Side-chain replacements in a minibinder against a Chloroflexota adenine phosphoribosyltransferase

A site built from loops and strands, with charged side chains interspersed among nonpolar ones, poses a problem of balance: a binder must shield the greasy surfaces from water without burying charges that have no partner. An 80-residue helical minibinder faced this problem on adenine phosphoribosyltransferase from Chloroflexota, an enzyme of purine salvage. All structures and binding effects described here came from computational prediction, and none was measured.

Target sequence: MNLKKIIREIDDYPKKGIVFRDISTILSNPEAFSFTLDELGKFVKKINPDYLAPIESRGFIFASPLSQNFKIPQLLIRKKGKLPPPVISIDYDLEYGKDTLELSSSVIPKSKNILIVDDIIATGGTVNASIDLIRKTGNNVLGILCVIDLKLYKKPFSVSLNSIVNY

Starting binder sequence: GEEEREREARIAAARSLAWVRAFLRDAREVRAAGPAADERRERQRFYLLEQFERSQELTFTPAQQRELDRLFDEIYENLQ

The starting binder, which could not be placed reliably on the target, served as the first lead. Each design was made from the current lead and compared with it.

The first design changed phenylalanine 23 to leucine, tyrosine 47 to leucine and leucine 48 to lysine, and was a poorer predicted binder. It removed aromatic rings from helices 1 and 2 and added a charge, but with no dependable pose the loss could not be traced to any contact.

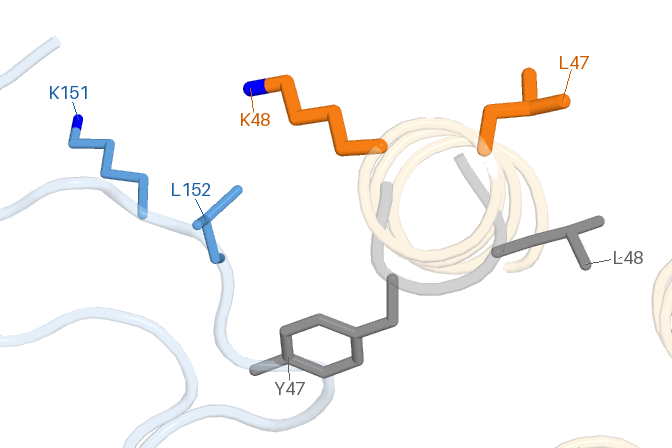
Tyrosine 47 to leucine and leucine 48 to lysine near target Lys151 and Leu152, with the old binder overlaid on the new pose, old side chains gray, new ones orange and target residues blue. The close-ups each come from a single predicted structure, whose polar contacts are dashed; the description keeps to bonds found in a majority of the models.

Changing leucine 48 to proline was expected to hurt. The binding mode stayed uncertain, although proline lacks a backbone amide hydrogen and may have disrupted helix 2.

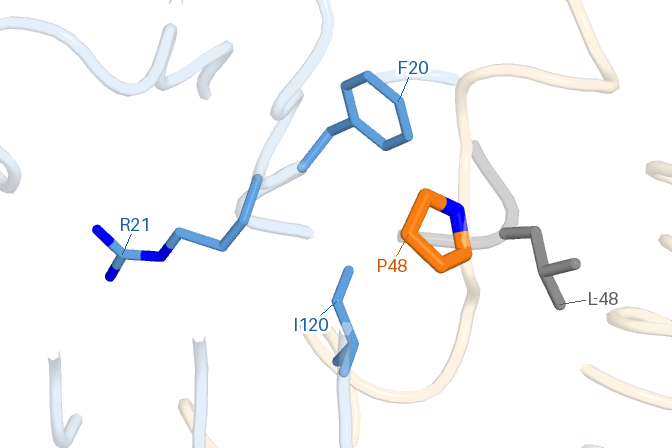
Leucine 48 to proline near target Phe20, Arg21 and Ile120, with the old binder overlaid on the new pose.

Replacement of phenylalanine 46 by leucine, also in helix 2, was predicted to diminish binding. No reliable complex emerged, but the result suggested that a smaller hydrophobic group could not stand in for the ring.

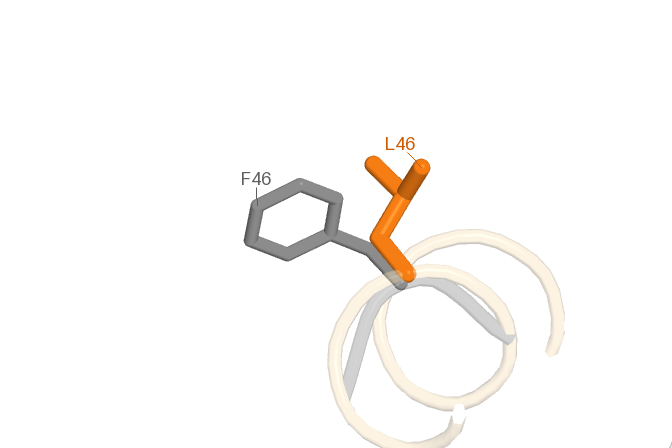
Phenylalanine 46 to leucine, with the old binder overlaid on the new pose and no target residue near enough to draw.

Combining phenylalanine 46 to isoleucine with tyrosine 47 to arginine gave a poorer predicted binder. Adjacent rings became a branched side chain and a cation, and the unresolved pose did not show which mattered.

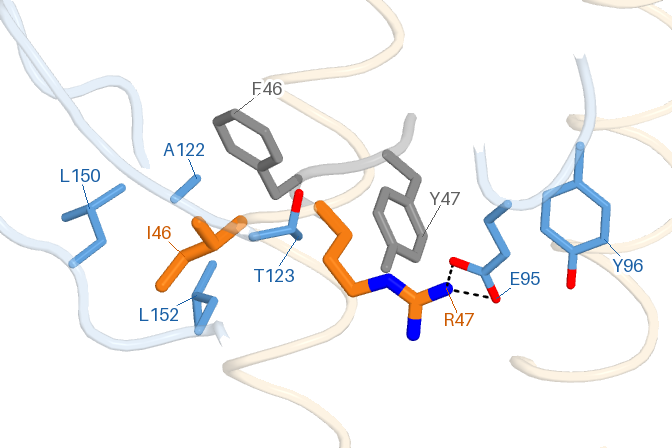
Phenylalanine 46 to isoleucine and tyrosine 47 to arginine, with target Glu95, Tyr96, Ala122, Thr123, Leu150 and Leu152.

In helix 3, changing phenylalanine 72 to tyrosine was expected to hurt. An added hydroxyl can be costly to bury, but the placement was too uncertain to confirm that explanation.

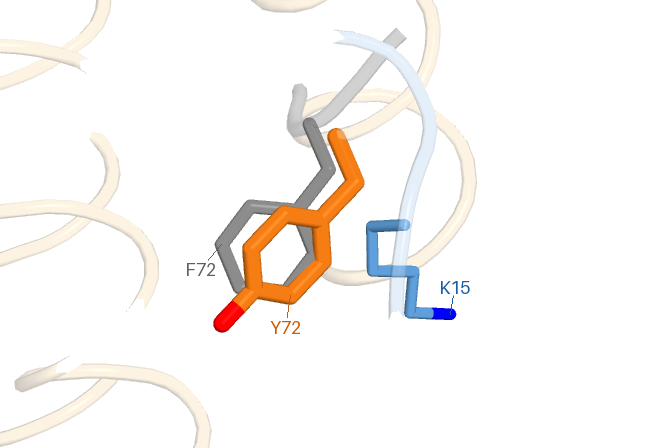
Phenylalanine 72 to tyrosine, with target Lys15.

A change of glutamate 50 to glycine was predicted to diminish binding. There were again no trustworthy contacts to compare; glycine's flexibility may have loosened helix 2.

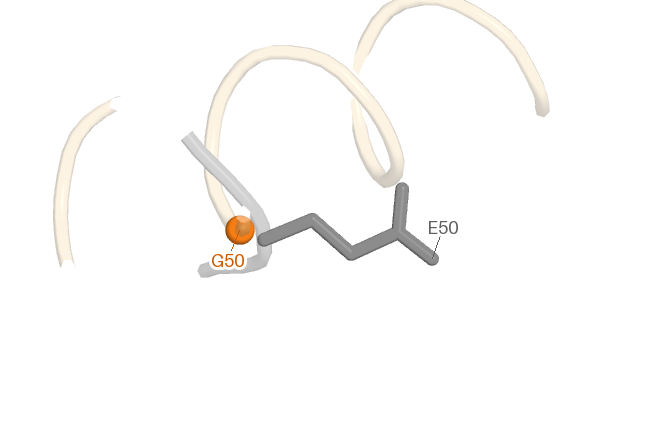
Glutamate 50 to glycine, with the old binder overlaid on the new pose and no target residue within drawing range.

The design carrying tyrosine 47 to histidine, phenylalanine 52 to isoleucine and aspartate 69 to glutamate was a poorer predicted binder. It reduced aromatic surface on helix 2 and lengthened an acid on helix 3, but yielded no settled interface to explain the result.

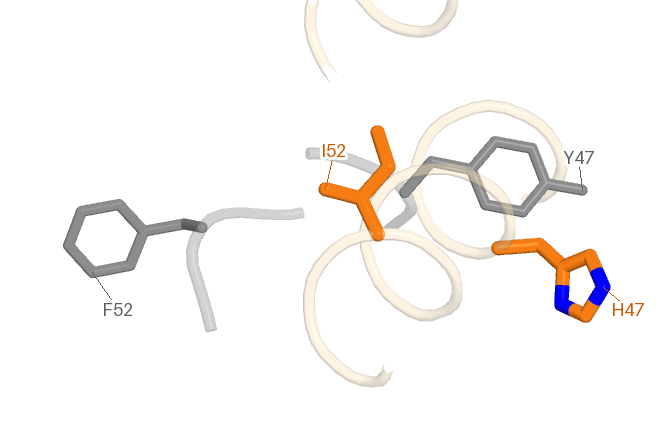
Tyrosine 47 to histidine and phenylalanine 52 to isoleucine, with the old binder overlaid on the new pose and no target residue nearby.

Together, glutamate 50 to valine and glutamate 53 to arginine were expected to hurt. The pose remained doubtful. Valine's modest helix propensity or the shift toward positive charge on helix 2 could have contributed, and the starting binder stayed the current lead.

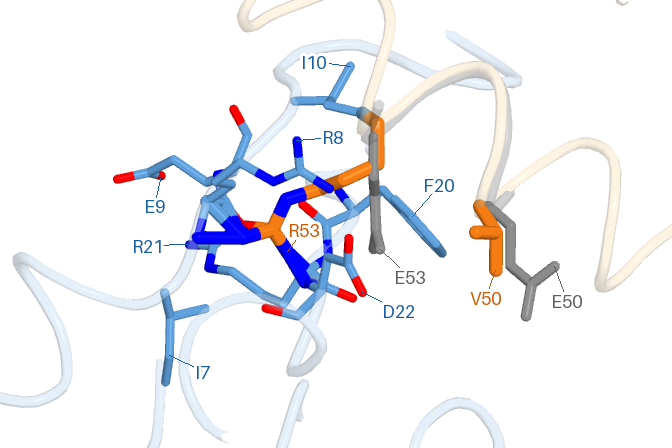
Glutamate 50 to valine and glutamate 53 to arginine near target Ile7 to Ile10 and Phe20 to Asp22, with the old binder overlaid on the new pose.

In helix 1, tryptophan 19 to tyrosine and glutamate 29 to alanine were jointly predicted to boost binding, and this design became the current lead. The binder now adopted a well-defined pose, with its Tyr19 resting against target Tyr96 and Gly97, while its Ala29 made no persistent target contact. The smaller ring may have fitted better beside the glycine, and alanine may have stabilized the helix, but the two effects were not separated.

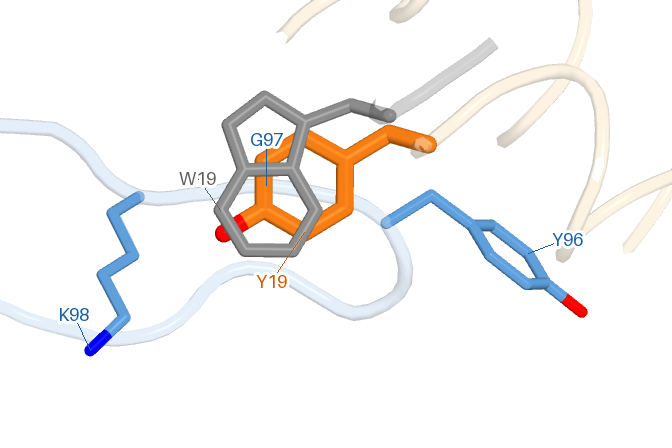
Tryptophan 19 to tyrosine, with target Tyr96, Gly97 and Lys98.

Changing phenylalanine 23 to methionine was expected to help and was carried forward. Both side chains lay against target Tyr96, so the contacts alone did not explain the gain. Flexible methionine may have conformed to that ring more easily than rigid phenylalanine.

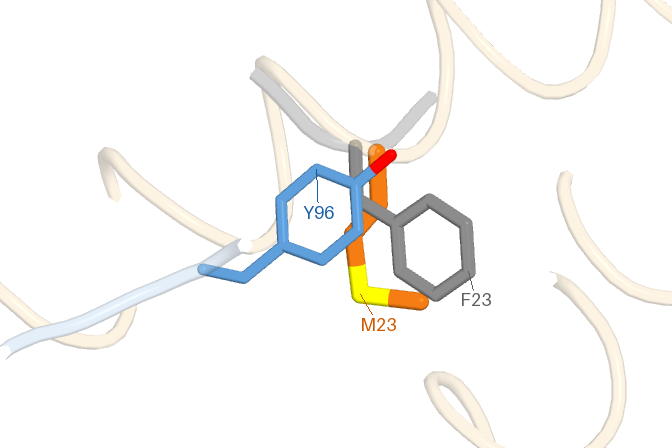
Phenylalanine 23 to methionine, with target Tyr96.

A change of tyrosine 76 to alanine in helix 3 produced a better predicted binder, which became the current lead. The tyrosine had leaned on target Lys16 and Gly17, whereas alanine only grazed target Lys15 and Lys16. Meanwhile, the binder's terminal Gln80 settled against target Lys16 and hydrogen-bonded to its backbone. Removing the bulky ring plausibly let the end of the binder approach this loop.

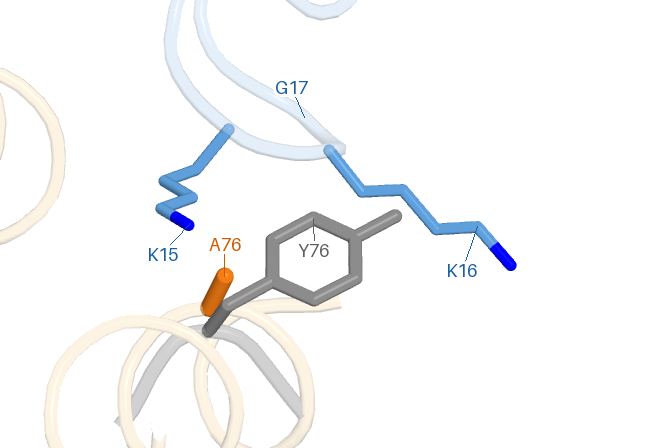
Tyrosine 76 to alanine, with target Lys15, Lys16 and Gly17.

Phenylalanine 52 to tyrosine, glutamate 57 to lysine and glutamine 80 to glutamate together left predicted binding about the same and were not kept. Binder Tyr52 retained contact with target Pro14 and also reached Lys15, while position 57 stayed uninvolved. Binder Glu80 exchanged the backbone hydrogen bond to target Lys16 for a salt bridge. Elsewhere, a like-charge approach between binder Arg43 and target Lys154 disappeared, another arose between binder Asp26 and target Glu95, and binder Gln44 lost its packing against target Tyr96. These gains and losses may have cancelled.

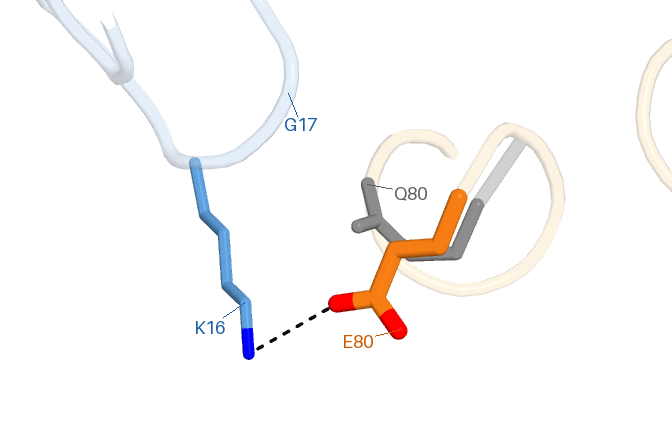
Glutamine 80 to glutamate, with target Lys16 and Gly17.

The design with aspartate 26 to tyrosine, leucine 48 to isoleucine and glutamate 57 to tryptophan was a far poorer predicted binder and lost its defined pose. In the current lead, Asp26 had touched and hydrogen-bonded to target Tyr96, Leu48 had met target Ile18, and Glu57 had no lasting partner on the target. Disturbing the Tyr96 or Ile18 contacts was a plausible cause, though no replacement was isolated.

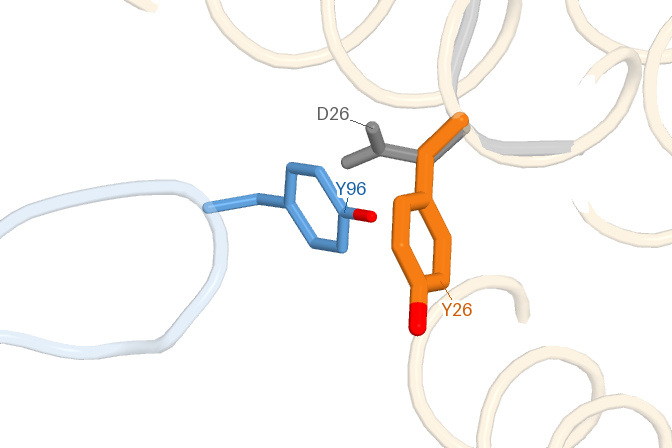
Aspartate 26 to tyrosine beside target Tyr96, with the variant overlaid on the earlier design's pose.

Changing arginine 45 to leucine in helix 2 was predicted to diminish binding sharply. The arginine had only brushed target Gly17 and Ile18, yet the variant could no longer be placed with confidence. Such light contacts did not account for so large an effect.

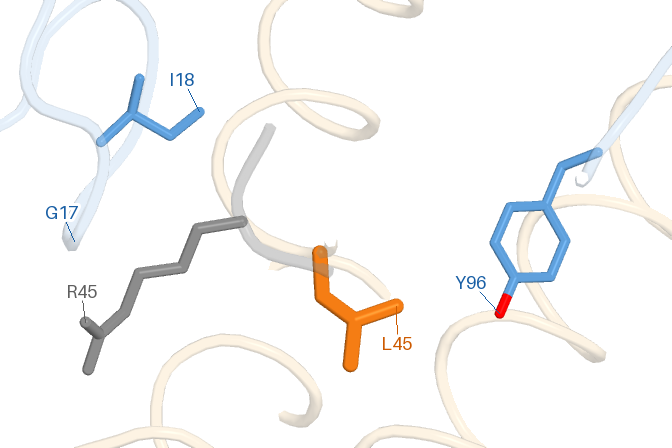
Arginine 45 to leucine, with target Gly17, Ile18 and Tyr96.

The combination of arginine 15 to glutamate, arginine 45 to leucine and phenylalanine 52 to histidine was expected to help, and it became the current lead. Binder Leu45 now nestled against target Gly17 and Ile18, a reasonable nonpolar match. Binder His52 kept the contact with target Pro14, and position 15 engaged the target neither before nor after. Binder Leu48 gained contact with target Lys15, while binder Phe46 lost contact with target Thr123. Because leucine 45 alone had fared so badly, its effect evidently depended on one or both accompanying replacements, in a way the contacts did not reveal.

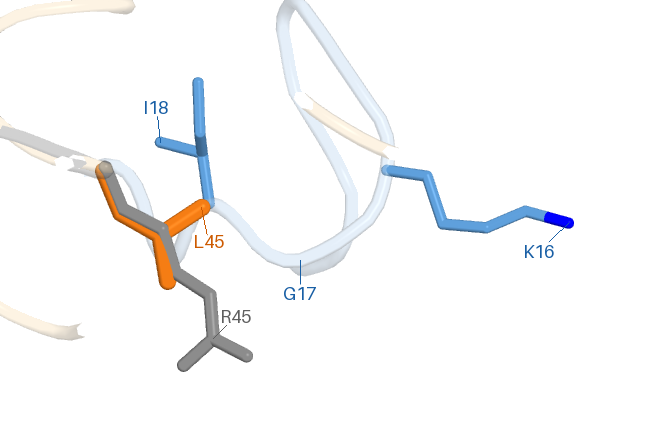
Arginine 45 to leucine, with target Lys16, Gly17 and Ile18.

A change of glutamate 42 to alanine in helix 2 was expected to hurt greatly. The glutamate had lain against target Leu152, and without it the pose became unreliable. Alanine may have been too short to supply that packing, although the lost charge could also have mattered.

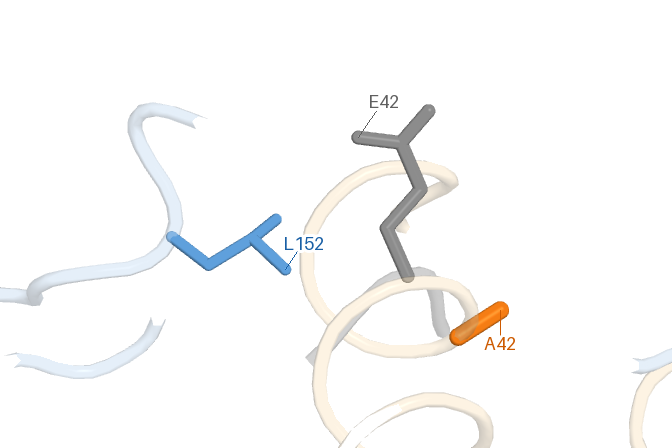
Glutamate 42 to alanine, with target Leu152.

Pairing methionine 23 to isoleucine with phenylalanine 72 to glutamine gave a far poorer predicted binder with no dependable placement. Binder Met23 had contacted target Tyr96, and binder Phe72 had lain along target Lys15. Branched isoleucine may have fitted the ring badly, or polar glutamine may have been a poor partner for the lysine's hydrocarbon stem; the design did not distinguish these.

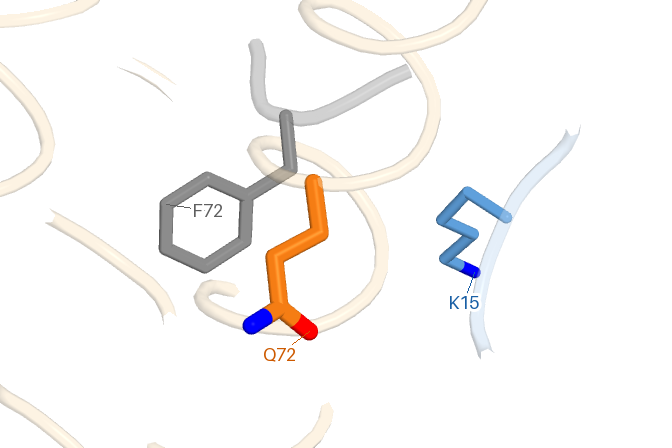
Phenylalanine 72 to glutamine, with target Lys15.

The best design overall carried Glu15, Tyr19, Met23, Ala29, Leu45, His52 and Ala76. It was a far better predicted binder than the starting sequence, and its interface was modelled with confidence.

Final binder sequence: GEEEREREARIAAAESLAYVRAMLRDARAVRAAGPAADERRERQLFYLLEQHERSQELTFTPAQQRELDRLFDEIAENLQ

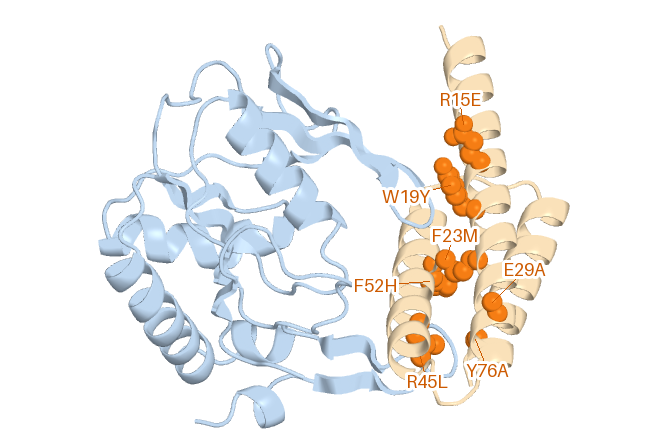
The whole final complex, with the target pale blue, the binder pale orange and side chains that differ from the start as orange spheres.

Taken together, the predictions favored a binder that surrounded target Tyr96 with packing and polar groups. Binder Tyr19, flexible Met23 and Tyr47 supplied packing, Asp26 and Gln44 hydrogen-bonded to that tyrosine, and Gln51 bonded to its backbone. Nearby, binder Arg54 bonded to the backbone of target Lys98 and formed a salt bridge with Asp99. On helix 2, the nonpolar Leu45, Leu48 and Leu49 converged on target Ile18 and its neighbors, with Leu45 favored only in the company of Glu15 and His52. A ring at binder position 52 met target Pro14. Aromatic Phe46 of the binder covered target Ala122, Leu150 and Leu152, the last also contacted by the long side chains of binder Glu42 and Arg43. Target Lys15 was met by the ring of binder Phe72 and the negative charge of Asp73, and a small residue at binder position 76 appeared to let Gln80 reach target Lys16.

The predictions disfavored shortening binder Glu42 to alanine, introducing Leu45 alone, and the combinations that replaced Asp26 and Leu48 or placed isoleucine at 23 and glutamine at 72. Less certainly, since no reliable pose supported the comparisons, they also argued against proline or glycine in helix 2, tyrosine at 72, and designs that gave up Phe46 or Tyr47.